# A nanobody against a DUF4157 domain

A surface that mixes charged and oily side chains poses a double problem: a binder must cover the nonpolar patches without stranding the charges beside them. This site, on a DUF4157 domain-containing protein from a Chitinophagaceae bacterium, is such a surface. It is largely helical, with lysine, arginine and glutamate set among aliphatic and aromatic residues.

Target sequence: MKVRIKEKSIFAKLAAYNLKAQKMALVIGKTIHLHNATREEFLSNKKWVRHEITHVKQYQQKGFIRFILSYLMETFNMSYEFNRYELEAIKNERILDDVEFVD

Starting nanobody: QVQLVESGGGLVQAGGSLRLSCAASGFTVNDYHTWWYRQAPGKEREWVAAIIAGRDITWYADSVKGRFTISRDNAKNTVYLQMNSLKPEDTAVYYCNVQKPQIGGVGPEYWGQGTQVTVSA

Predicted starting complex, target first:
């Protein structure tokens, strides 16, 4: 599976602002958008990589629009902390998974 | 200074029970995801149970599901692993691991030194 990394992303910057985070990785489709983190910094943190790759796989499994809608419905119905897609990503941080990154 | 101390390991006969403790100091254990791992001689370290920061959401590996229970006592700042119906294949060094949740990233992680569990036939 080929995944793109985009540094200095405006989308990740906006997400960081709204969630009051200093650093941010935001997945949109097969692209991991970074704010206040370099490609090297992100790739050196294997758990962070696995977390975001889980979201890439969730997009692939459900489709772009369906995943976004399902994710938002989970957040409204179950709160962010109980969002099943985030819990799945946390669990997968402990599972080794190899992915090819492209620019 | 952050510290994790495991205790409660020992020698037990098959079918017996043990309760492991992971006592935390220097931080509030409820703010961290807590994982129990084990490593048998000659094998890779594997997770067996987890409890989510601030929540009573728990996960178990298939090999221990129904036999092991993870819990947290915030008053004692301690996470427990209750191990019932122990089998010889449960013999391992058991490690406590904590990791702080971080929005948009992955937070700091700490390990204990481990406690030996030996289950005799």

Residues are numbered sequentially along each chain, not by an antibody scheme. All structures and binding outcomes here are computed predictions, not measurements.

## Round 1: Position 97

With tryptophan in place of Asn97 in the nanobody's CDR3, predicted binding is weaker. The asparagine hydrogen-bonds to the target's Arg94, whereas the variant cannot be placed reliably on the target. A bulky indole probably fits poorly where a small amide meets a charged group. The starting design stays.

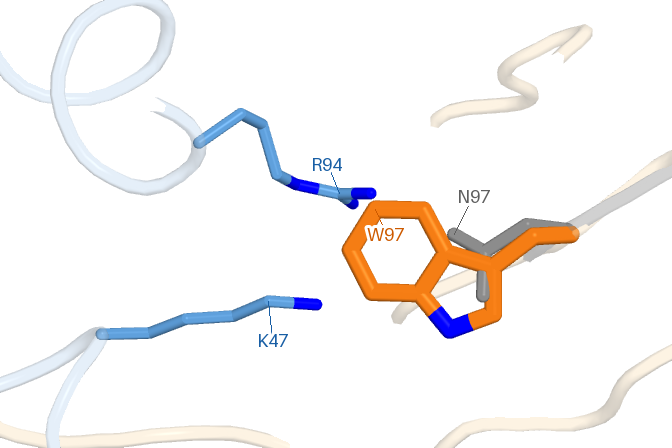
Tryptophan (orange) in place of Asn97 (gray), overlaid on the earlier pose, with the target's Lys47 and Arg94 (blue). These views use one predicted model apiece and draw its polar contacts as dashes; the text follows the consensus of the predictions, so the two can differ.

## Round 2: Position 55

Lysine in place of Arg55, in CDR2, leaves predicted binding about the same. Both side chains lie against the target's Phe82. Each offers a long hydrocarbon stem and a positive tip, which may explain why they serve equally well. Arginine is retained.

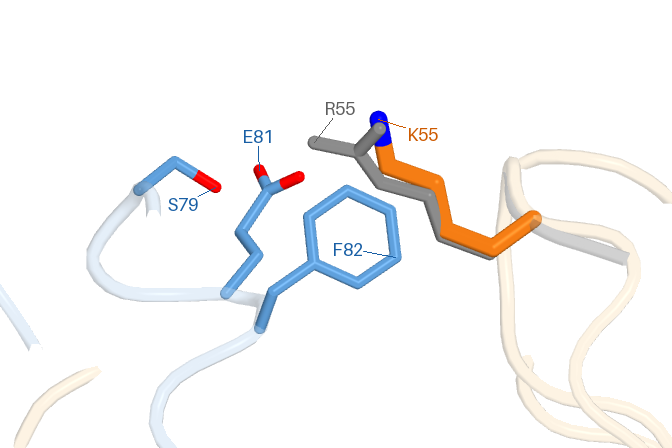
Lysine in place of Arg55, with the target's Ser79, Glu81 and Phe82.

## Round 3: Position 35

Predicted binding weakens with isoleucine in place of Trp35, in CDR1. The tryptophan rests against the target's Arg94, and without it no dependable complex emerges. A broad aromatic face suits an arginine, and a smaller, branched side chain probably cannot cover the same area. The change is dropped.

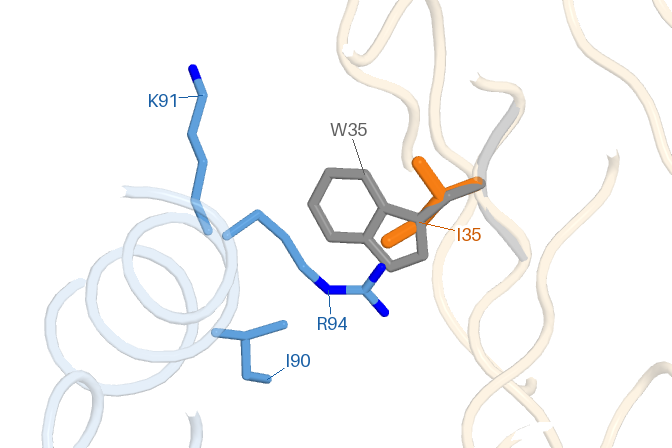
Isoleucine in place of Trp35, overlaid on the earlier pose, with the target's Ile90, Lys91 and Arg94.

## Round 4: Position 99

Asparagine in place of Gln99, in CDR3, makes predicted binding much stronger. The glutamine hydrogen-bonds to the target's Arg94. Asparagine, one methylene shorter, instead bonds to Glu93 and lies against Lys47.

The surroundings shift too. The nanobody's Trp35 gains contact with Ile90 and Glu93, and its Tyr37 moves its hydrogen bond from the side chain of Arg94 to the backbone. Its Trp47 loses contact with Lys91, and its Asn97 loses the bond to Arg94. The shorter amide seems to let the whole face settle differently. This becomes the best design so far.

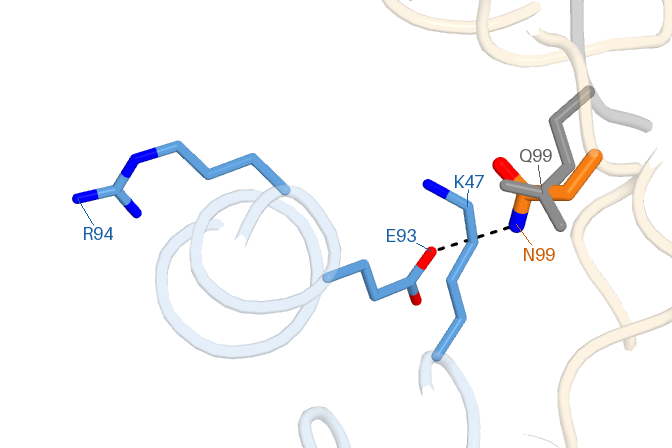
Asparagine in place of Gln99, with the target's Lys47, Glu93 and Arg94.

## Round 5: Position 99

With aspartate in place of Asn99, predicted binding is much weaker. The variant has no trustworthy docked structure, although the two side chains are nearly the same shape. Asparagine can donate a hydrogen bond to the target's Glu93, while aspartate cannot and would probably repel it. Asn99 stays.

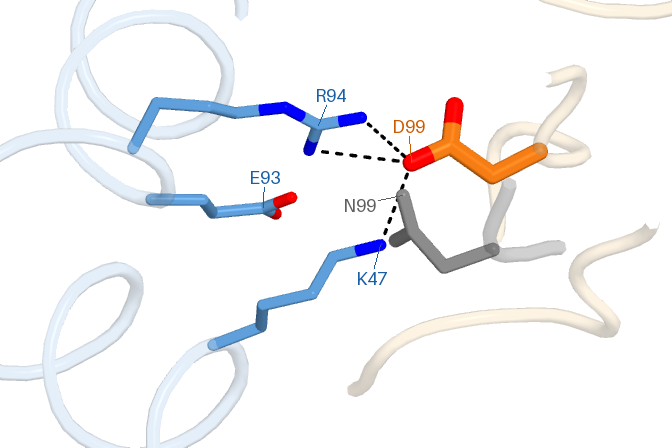
Aspartate in place of Asn99, with the target's Lys47, Glu93 and Arg94.

## Round 6: Position 103

Lysine in place of Ile103, in CDR3, weakens predicted binding sharply. Isoleucine makes a nonpolar contact with the target's Leu19, and the lysine variant's position is uncertain. A charged group would likely shed water here with little in return. Isoleucine is kept.

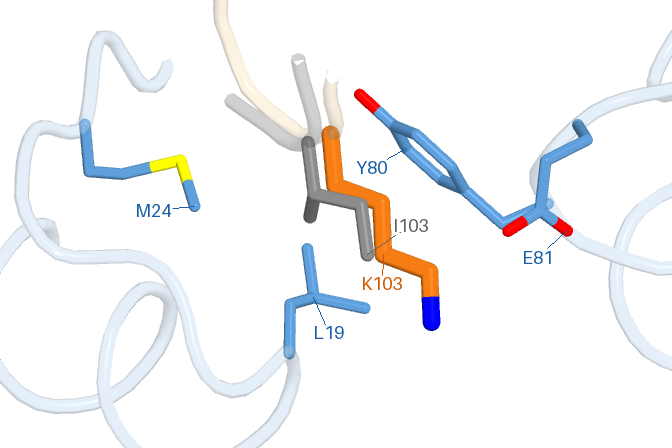
Lysine in place of Ile103, with the target's Leu19, Met24, Tyr80 and Glu81.

## Round 7: Position 57

Predicted binding is far weaker with tryptophan in place of Ile57, in CDR2. Isoleucine nestles against the target's Phe82 and Leu87, while the variant finds no convincing fit. Both residues are hydrophobic, so the likely difficulty is the size and rigidity of the indole. The change is discarded.

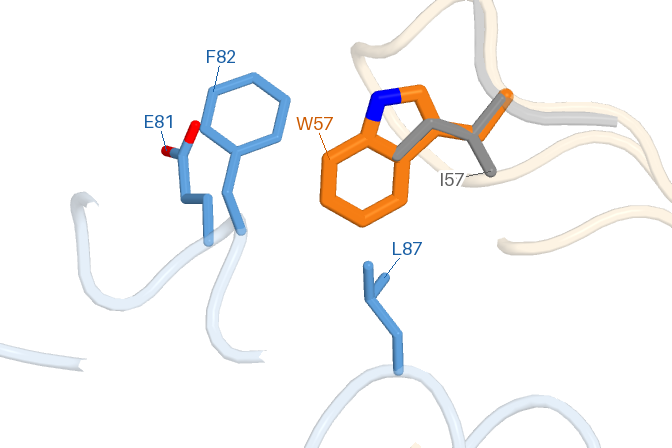
Tryptophan in place of Ile57, overlaid on the earlier pose, with the target's Glu81, Phe82 and Leu87.

## Round 8: Position 55

Aspartate in place of Arg55 gives much weaker predicted binding. In the best design so far, the arginine touches the target's Glu81 as well as Phe82. The variant cannot be positioned with confidence. Unlike arginine or the lysine tolerated earlier, aspartate lacks a long stem and brings negative charge toward a glutamate, and either could matter. Arg55 remains.

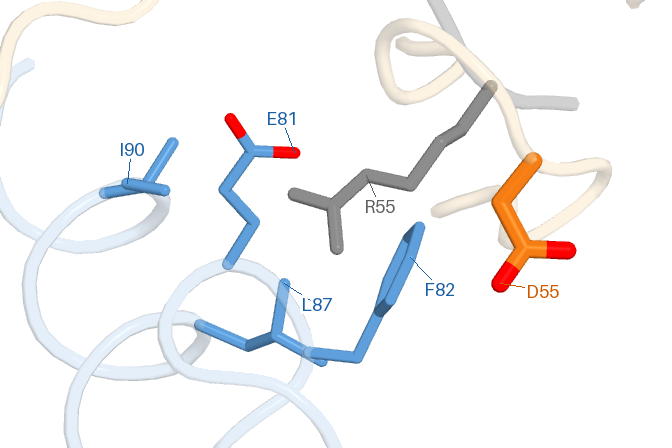
Aspartate in place of Arg55, with the target's Glu81, Phe82, Leu87 and Ile90.

## Round 9: Position 106

With alanine in place of Val106, in CDR3, predicted binding falls steeply. Valine sits against the target's Lys47, Trp48 and His51, and its backbone hydrogen-bonds to Asn45. The variant yields no reliable complex. Alanine could still make the backbone bond, so the loss probably comes from leaving this hollow underfilled. Valine stays.

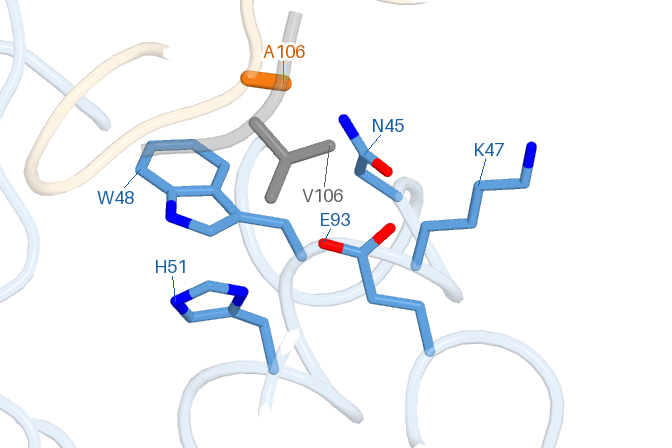
Alanine in place of Val106, with the target's Asn45, Lys47, Trp48, His51 and Glu93.

## Round 10: Position 99

Glutamate in place of Asn99 makes predicted binding much weaker. It forms salt bridges with the target's Lys47 and Arg94, but sits close to the like-charged Glu93, to which asparagine hydrogen-bonds.

Much of the round 4 rearrangement also reverses. The nanobody's Trp35 trades Ile90 and Glu93 for Lys91, its Tyr37 returns to the Arg94 side chain, and its Trp47 regains Lys91. The salt bridges apparently cannot repay the repulsion and the return to a glutamine-length side chain. Asn99 is retained.

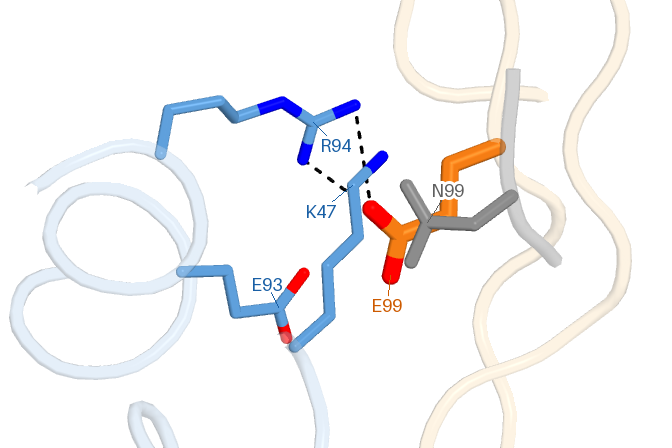
Glutamate in place of Asn99, with the target's Lys47, Glu93 and Arg94.

## Round 11: Position 99

Predicted binding is much weaker with lysine in place of Asn99, and the docking is unresolved. Lysine might pair with the target's Glu93, but it is long and would bring positive charge near Lys47 and Arg94. With both signs of charge nearby, this position seems best served by a short, neutral amide. The change is set aside.

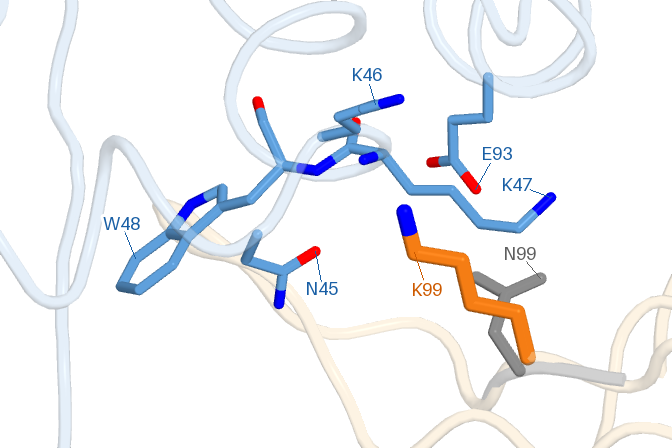
Lysine in place of Asn99, overlaid on the earlier pose, with target residues including Lys47, Trp48 and Glu93.

## Round 12: Position 104

Proline in place of Gly104, in CDR3, leads to far weaker predicted binding. Glycine hydrogen-bonds, backbone to backbone, with Ala25 in a target strand. The variant has no well-defined placement. Proline lacks a backbone NH and restricts the chain's shape, either of which could disrupt this pairing. Glycine is kept.

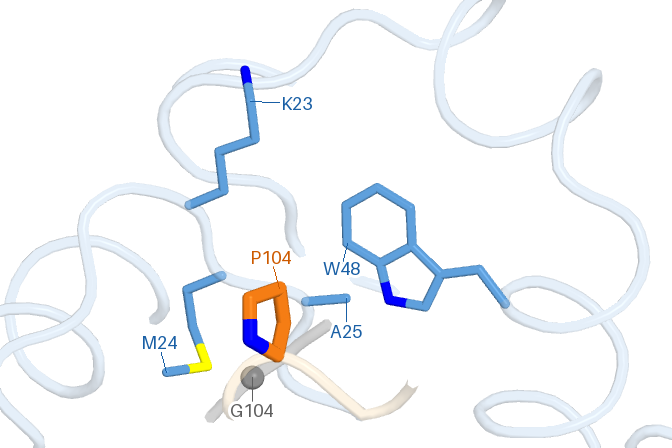
Proline in place of Gly104, with the target's Lys23, Met24, Ala25 and Trp48.

## Round 13: Position 35

With tyrosine in place of Trp35, predicted binding is much weaker. The indole now spans the target's Ile90, Glu93 and Arg94, and the tyrosine variant does not dock convincingly. Together with the isoleucine result, this suggests that the full double ring matters, beyond being hydrophobic or aromatic. Trp35 stays.

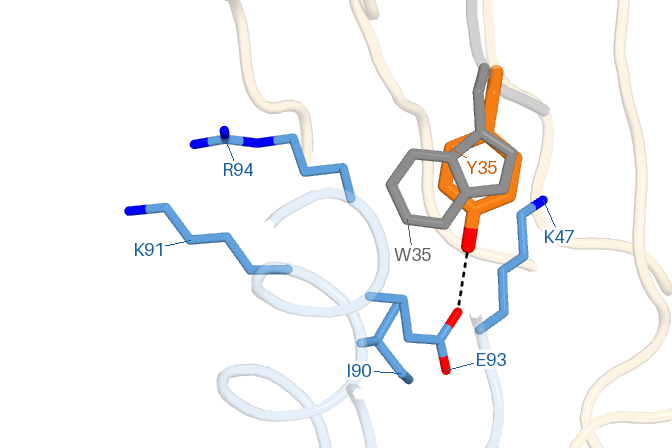
Tyrosine in place of Trp35, with the target's Lys47, Ile90, Lys91, Glu93 and Arg94.

## Round 14: Position 104

Isoleucine in place of Gly104 greatly weakens predicted binding and leaves the complex uncertain. Unlike proline, isoleucine keeps its backbone NH, so a missing donor cannot explain both results. The close approach to the target's Ala25 probably needs glycine's small size or flexibility. Gly104 remains.

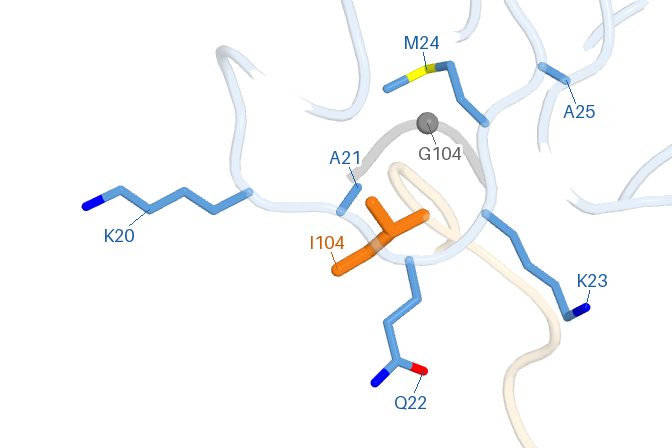
Isoleucine in place of Gly104, overlaid on the earlier pose, with the target's Lys20 through Ala25.

## Round 15: Position 105

With tryptophan in place of Gly105, in CDR3, predicted binding is stronger. The glycine only grazes the target's Trp48, whereas the indole lies against both Trp48 and Lys23. An aromatic ring and a lysine's hydrocarbon stem are good partners for it, and the gain plausibly comes from covering them. The variant, which also carries Asn99, becomes the best design so far.

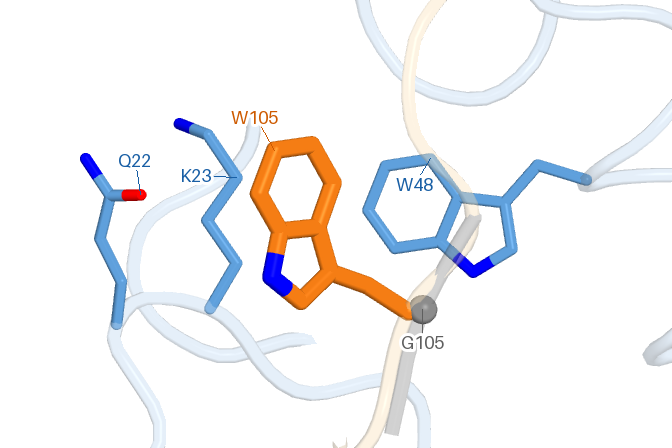
Tryptophan in place of Gly105, with the target's Gln22, Lys23 and Trp48.

## Round 16: Position 105

Aspartate in place of Trp105 makes predicted binding much weaker. The ring that covers the target's Lys23 and Trp48 is gone, and no dependable structure results. Since even glycine supports a complex, lost surface is probably not the only cost. A carboxylate may sit badly against Trp48 despite the nearby lysine. Trp105 is kept.

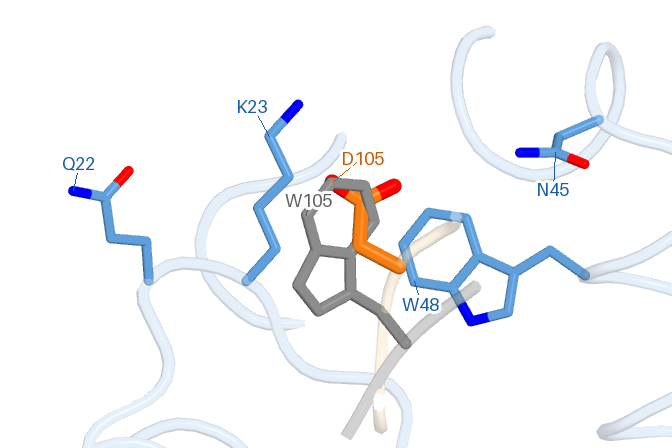
Aspartate in place of Trp105, with the target's Gln22, Lys23, Asn45 and Trp48.

## The resulting design

The best design overall carries asparagine in place of Gln99 and tryptophan in place of Gly105. Its predicted binding is much stronger than that of the starting nanobody, and its interface is modelled with confidence.

Final nanobody: QVQLVESGGGLVQAGGSLRLSCAASGFTVNDYHTWWYRQAPGKEREWVAAIIAGRDITWYADSVKGRFTISRDNAKNTVYLQMNSLKPEDTAVYYCNVNKPQIGWVGPEYWGQGTQVTVSA

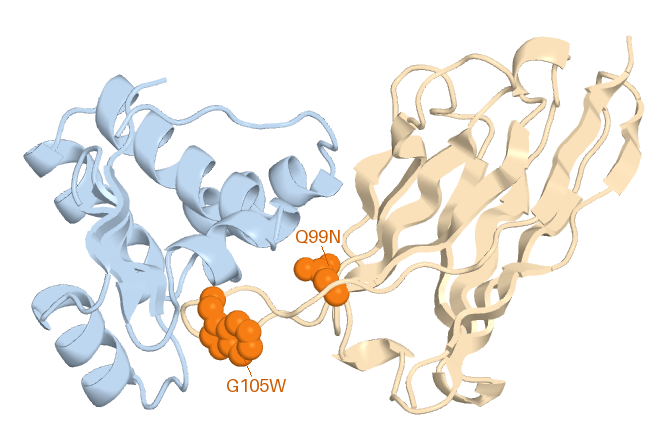
The final complex, with the target in pale blue, the nanobody in pale orange and the changed side chains as orange spheres.

## What this target wants

At the target's cluster of Lys47, Glu93 and Arg94, the predictions favor a short, neutral amide at nanobody position 99, with tryptophan at 35 and asparagine at 97. In the final model, the nanobody's Tyr37, Asn97 and Glu109 also make polar contacts with Lys47.

Along the rest of CDR3, they favor isoleucine at 103 against the target's Leu19, glycine at 104 for backbone pairing with Ala25, tryptophan at 105 over Lys23 and Trp48, and valine at 106 among Lys47, Trp48 and His51. In CDR2, they favor a long, positive side chain at 55 beside Phe82 and a compact hydrophobe at 57 against Leu87.

The predictions disfavor charge of either sign at 99, lysine at 103, and aspartate at 55 or 105. They also disfavor smaller side chains at 35 or 106 and added bulk at 57, 97 or 104. A large ring helps where there appears to be open surface to cover, while new salt bridges may not help when a like charge lies beside them.